The binder covered a surface of Klebsiella pneumoniae preprotein translocase subunit SecD that ran from a charged helix, through a proline-containing loop, onto strands flanked by arginines. The binder itself was a 94-residue minibinder that met this surface with its first and third helices. All structures and outcomes were computed, and none was tested by experiment.

Target sequence: MEVDMDTALGKLQEQNIDSLRSELRDKGIPYATVRKEDNYGLSIVFRDSAARDQAISYLSPRHRDLVISSQGDNSLKAVMTDERLKEAREYAGSAEH

Starting binder: SFMKAMVAEALAEFEELIKKASPELRKMFSELLPLMKKADKKVESEKDLNELLELISFNQNILEKAEKASPKERARYLKKYEASKRRVQKLAAQ

Backbone model:
Amino acid sequence: MEVDMDTALGKLQEQNIDSLRSELRDKGIPYATVRKEDNYGLSIVFRDSAARDQAISYLSPRHRDLVISSQGDNSLKAVMTDERLKEAREYAGSAEH
Amino acid sequence: SFMKAMVAEALAEFEELIKKASPELRKMFSELLPLMKKADKKVESEKDLNELLELISFNQNILEKAEKASPKERARYLKKYEASKRRVQKLAAQ
Repeated sequence: MEVDMDTALGKLQEQNIDSLRSELRDKGIPYATVRKEDNYGLSIVFRDSAARDQAISYLSPRHRDLVISSQGDNSLKAVMTDERLKEAREYAGSAEH
Repeated sequence: SFMKAMVAEALAEFEELIKKASPELRKMFSELLPLMKKADKKVESEKDLNELLELISFNQNILEKAEKASPKERARYLKKYEASKRRVQKLAAQ
């Protein structure tokens, strides 16, 4: 039974968003509002592709559980790896109620 | 414009960060937020919008650092806050 699966994965999504926000602030990279995306992912808009590429280079090695890639002209997209999603789903299934 | 949208979204992010701040810092940065919004309404050039975006990012960094700082270190960060506030005021006064 997967009661609370969406809640548990949604909380992981918010934790990732908060982590990336904090790290961008700590590095001093200007960013716009972080948006939720499908599959418990997120996207972040930057002022230009150079700022976006700087952010990807900084964030990627710090988050091996995320796939962080370019999205469009000035955005990045981050999604949990398949392994991390599988792990999270298994934990949520066992921790129901 | 794209830069106007960027600044608007960055201000929304900053407002949410301020709401989560400790009471002293929340009070201080709540004074800064209206000035930044006024500056956003006043400035038209991409150069000034970029400067405002940089000031928003700078103050987000300062707020986060000040939350974690010792009393002596906090004073240094608050001094930087005051300097940045004067820059925002100049943009808002155009």

Each variant was made from the incumbent, the best design at that point, and compared with it. Residues belong to the binder unless marked as SecD or target residues.

## Variant 1: E9→I

In helix 1, E9 formed a salt bridge with SecD R35 and rested against SecD A32. Isoleucine scored far below the incumbent and was discarded. The complex could not be modelled reliably, probably because a hydrocarbon side chain could not pair with the arginine.

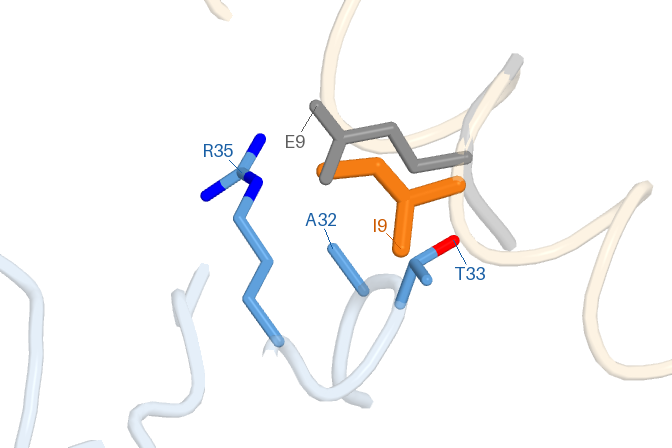
E9→I overlaid on the earlier pose, with the old side chain in gray, the new one in orange, and target A32, T33 and R35 in blue. These views use one predicted model apiece and draw its polar contacts as dashes; the text counts only contacts that most of the models share.

## Variant 2: E64→F

E64, in helix 3, hydrogen-bonded to SecD S22 and formed a salt bridge with SecD R25. Predicted binding was much weaker with phenylalanine. No dependable binding mode emerged, suggesting that an aromatic ring was a poor substitute for a carboxylate beside this polar helix.

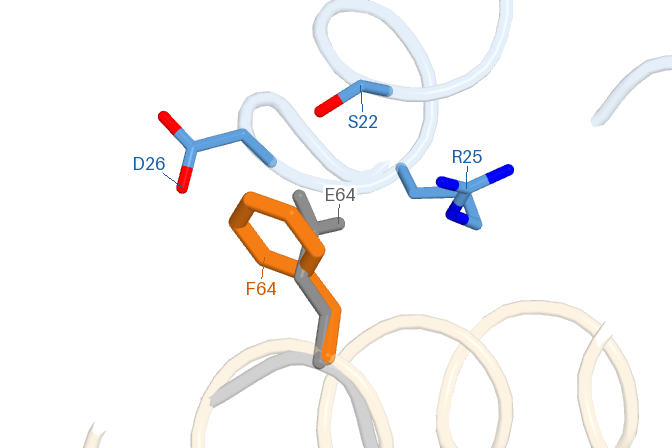
E64→F overlaid on the earlier pose, near target S22, R25 and D26.

## Variant 3: N61→E

N61, one turn earlier, hydrogen-bonded to the backbone of SecD R25 and D26. Glutamate was predicted to diminish binding sharply, and the binder's placement became uncertain. Unlike an amide, a carboxylate cannot donate hydrogen bonds to backbone carbonyls, and it may also have been repelled by target D26.

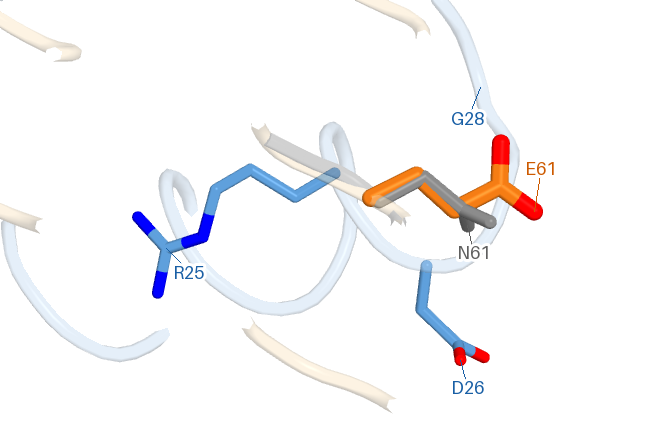
N61→E overlaid on the earlier pose, near target R25, D26 and G28.

## Variant 4: E13→Y

From helix 1, E13 paired with the positive charge of SecD R21 and touched SecD Y31 and T33. The tyrosine variant scored far below the incumbent. Its contacts could not be assigned, but the lost charge and added bulk were both plausible causes.

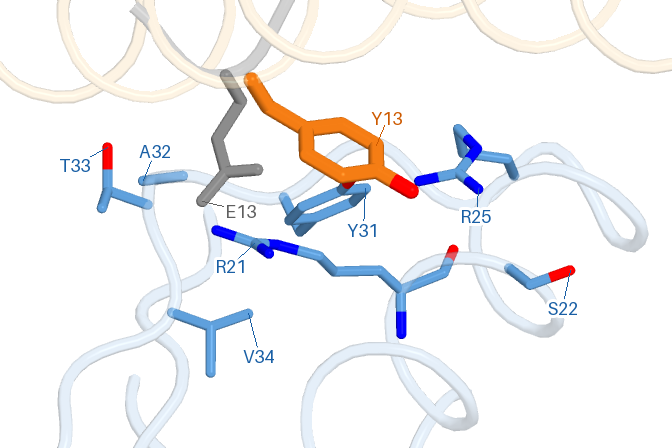
E13→Y overlaid on the earlier pose, among target residues including R21, Y31 and T33.

## Variant 5: A10→V

A10 in helix 1 only grazed SecD Y31 and A32. With valine, predicted binding was greatly reduced, and no credible complex was obtained. The alanine may have occupied a gap too narrow for a larger side chain.

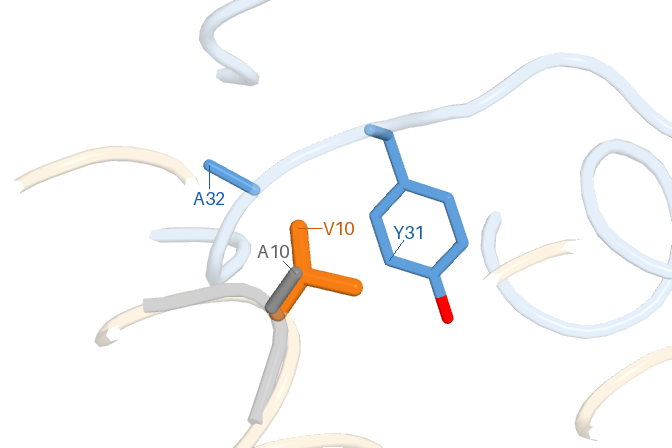
A10→V overlaid on the earlier pose, beside target Y31 and A32.

## Variant 6: A10→K

The same alanine, at the edge of SecD Y31 and A32, was changed to a long, flexible lysine. This mutation was expected to reduce affinity severely and left the binding mode unresolved. Similar results from two such different residues pointed to size as the shared problem.

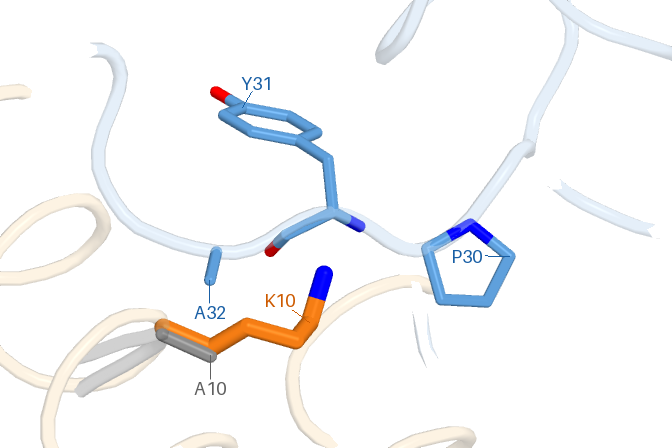
A10→K overlaid on the earlier pose, beside target P30, Y31 and A32.

## Variant 7: L53→M

L53 in helix 3 lay against SecD P30 and R47. Methionine improved predicted binding and was carried forward. M53 instead contacted target Y31 and A32, perhaps because its unbranched chain reached farther across this largely nonpolar patch. Elsewhere, E13 gained a hydrogen bond to target T33, E54 settled against target R47 and E64 against target D26, while F2 lost contact with target V45 and R47.

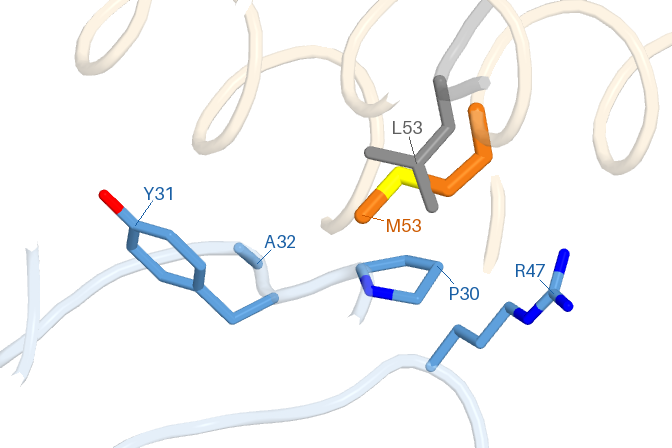
L53→M with target P30, Y31, A32 and R47.

## Variant 8: S57→N

The small S57 of helix 3 sat against the ring of SecD P30. Asparagine scored far below the new incumbent and gave no trustworthy arrangement of the two chains. The helix probably passed too close to the target loop to accommodate an amide.

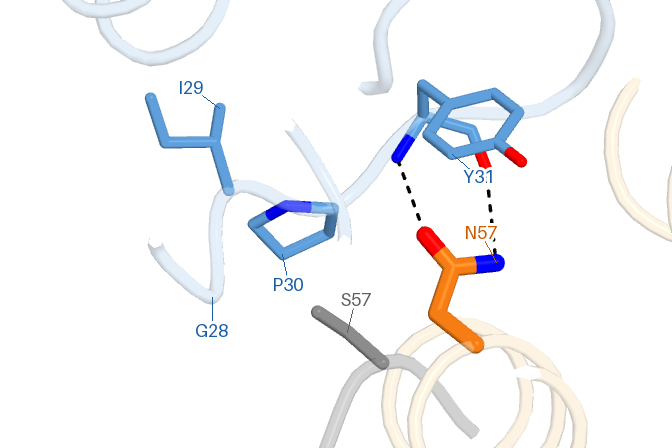
S57→N with target G28, I29, P30 and Y31.

## Variant 9: N50→E

N50 in helix 3 made only marginal contact with SecD R47. Predicted binding was far weaker with glutamate, and the binder could not be placed with confidence. The contacts did not explain this, since an acid beside an arginine would ordinarily seem favorable.

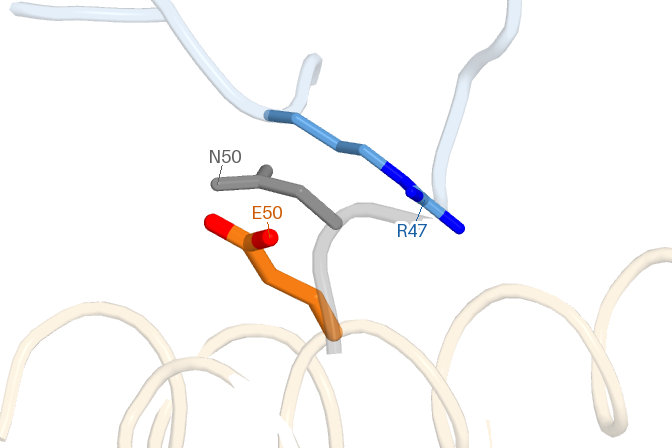
N50→E with target R47.

## Variant 10: L17→P

L17 in helix 1 leaned on SecD R25. Proline was predicted to diminish binding greatly, leaving no reliable interface to inspect. Lacking a backbone amide hydrogen, it probably distorted the helix as well as removing leucine's contact with the arginine.

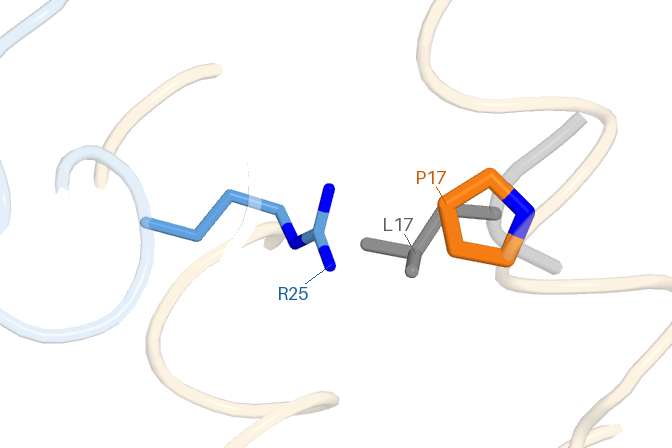
L17→P overlaid on the earlier pose, beside target R25.

## Variant 11: E9→R

In the incumbent, E9 touched SecD A32 and T33 and retained its salt bridge with SecD R35. Arginine reduced predicted binding drastically, and the modelled complex was too uncertain to interpret. As with isoleucine, loss of the acid was the likely cause, here perhaps compounded by repulsion between arginines.

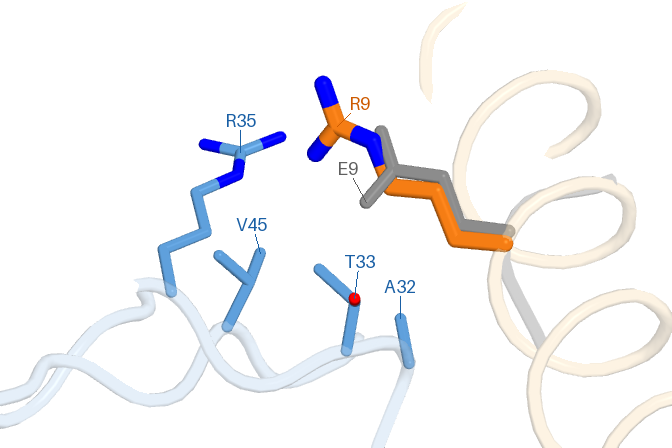
E9→R overlaid on the earlier pose, near target A32, T33, R35 and V45.

## Variant 12: M6→L

M6 in helix 1 nestled among SecD A32, V45, F46 and R47. The leucine variant scored above the incumbent and replaced it. L6 touched only target A32 and R47, so the contacts alone did not account for the gain. A less flexible hydrophobic side chain may have fitted the site at a lower conformational cost.

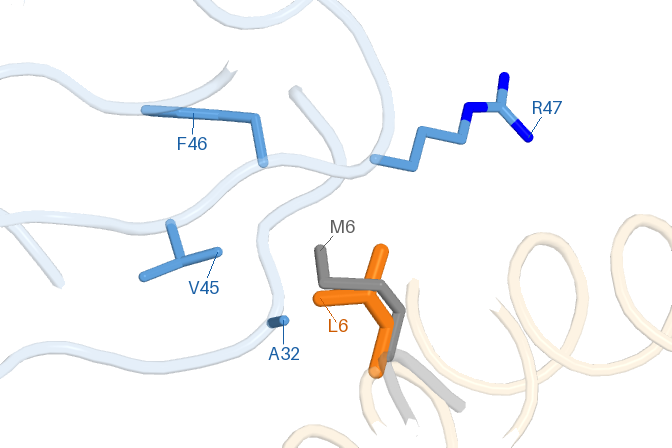
M6→L with target A32, V45, F46 and R47.

## Variant 13: S57→N

With L6 in place, S57 still lay against SecD P30 and was again mutated to asparagine. Predicted binding was much weaker, with no well-defined complex. The repeated result supported a local shortage of space that the change at position 6 had not relieved.

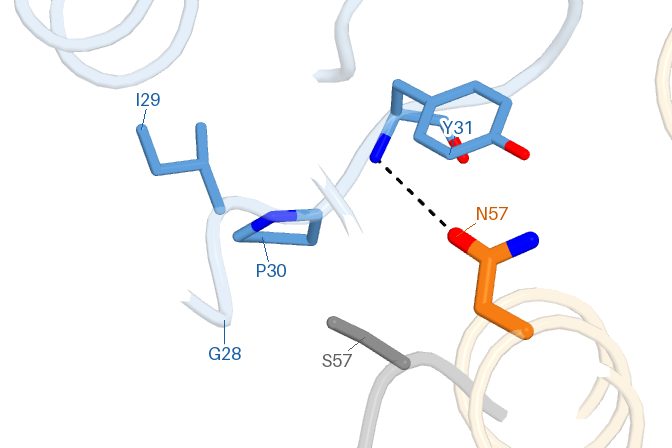
S57→N beside target G28, I29, P30 and Y31.

## Variant 14: F2→Y

F2, at the start of helix 1, contacted SecD N74. Tyrosine left predicted binding essentially unchanged and was not kept. Y2 hydrogen-bonded to target N74 and the backbone of target F46, while K65 lost its hydrogen bond to the backbone of target D26. These changes may have offset each other, or the new bonds may have offered little advantage over bonds to water.

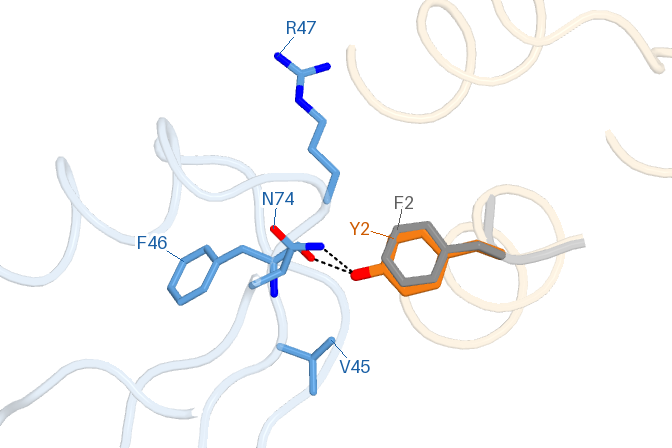
F2→Y with target V45, F46, R47 and N74.

## Variant 15: M53→F

By this stage, M53 in helix 3 touched only SecD A32. Phenylalanine was expected to enhance affinity, and this variant became the incumbent. F53 spanned target P30, Y31, A32 and R47, suggesting that a broad ring covered a patch that leucine and methionine had each reached only in part. N50 also gained a hydrogen bond to target R47, although K20 now lay near the like-charged target R21.

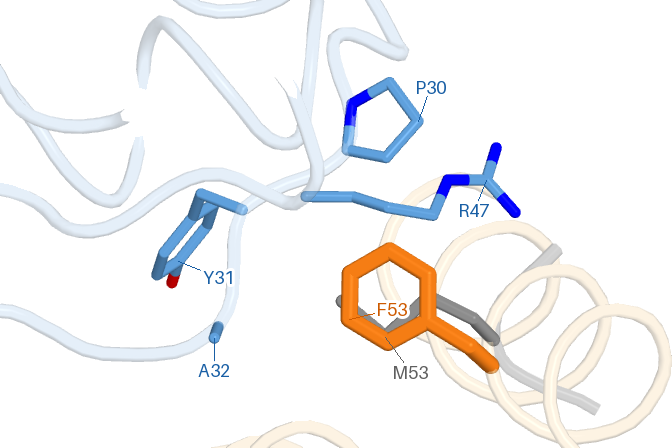
M53→F with target P30, Y31, A32 and R47.

## Variant 16: K68→E

K68 in helix 3 formed a salt bridge with SecD D26. The glutamate variant scored below the incumbent, so lysine stayed. E68 lay close to that same aspartate, and the switch from attraction to repulsion probably outweighed a new contact between K65 and target D26.

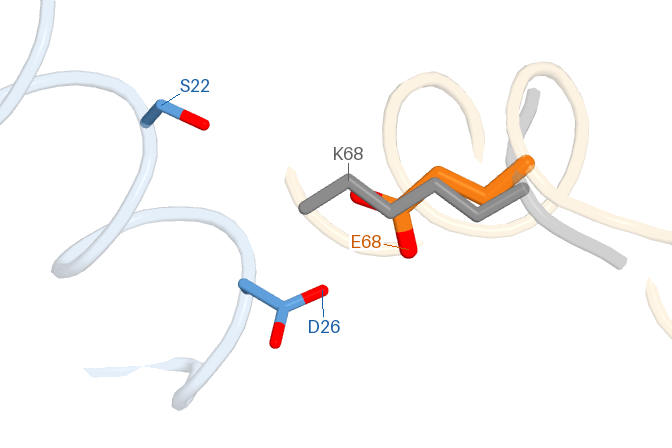
K68→E with target S22 and D26.

## Variant 17: E9→Y

E9 still rested on SecD A32 and T33 and was paired with SecD R35. Tyrosine was predicted to diminish binding heavily. Y9 kept the contacts with target A32 and T33 but made only a hydrogen bond to the arginine. E54 also fitted less closely against target R47, as did E64 against target S22. Together with isoleucine and arginine, this result implied that negative charge was what mattered at position 9.

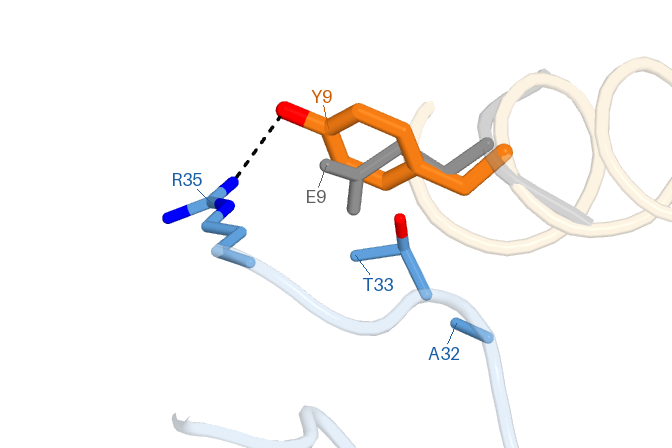
E9→Y with target A32, T33 and R35.

## Final design and target preferences

The best design was variant 15, which scored far above the starting binder and had a confidently predicted interface. It carried M6→L + L53→F, the latter reached by way of methionine.

Final binder: SFMKALVAEALAEFEELIKKASPELRKMFSELLPLMKKADKKVESEKDLNELFELISFNQNILEKAEKASPKERARYLKKYEASKRRVQKLAAQ

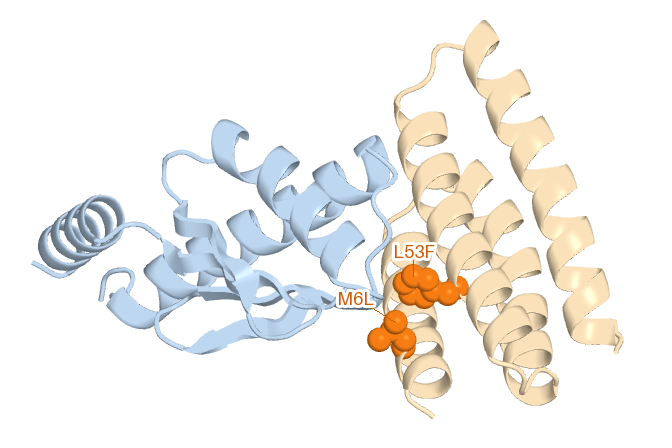
The final complex, with the target in pale blue, the binder in pale orange, and the mutated side chains L6 and F53 as orange spheres.

The predictions favored a hydrophobic center over SecD P30, Y31, A32 and R47, with phenylalanine at binder position 53 and leucine at position 6. Around it, they favored complementary charges: E9, E13 and E64 facing target R35, R21 and R25, respectively, and K68 facing target D26. E54 also paired with target R47 but was never varied. The preferred design kept the amide of N61 against the target backbone, N50 beside target R47 and L17 against target R25, while position 2 accepted either phenylalanine or tyrosine.

The predictions argued against enlarging the small A10 or S57, placing glutamate at position 50, 61 or 68, introducing proline at position 17, and giving up the acids at positions 9, 13 and 64.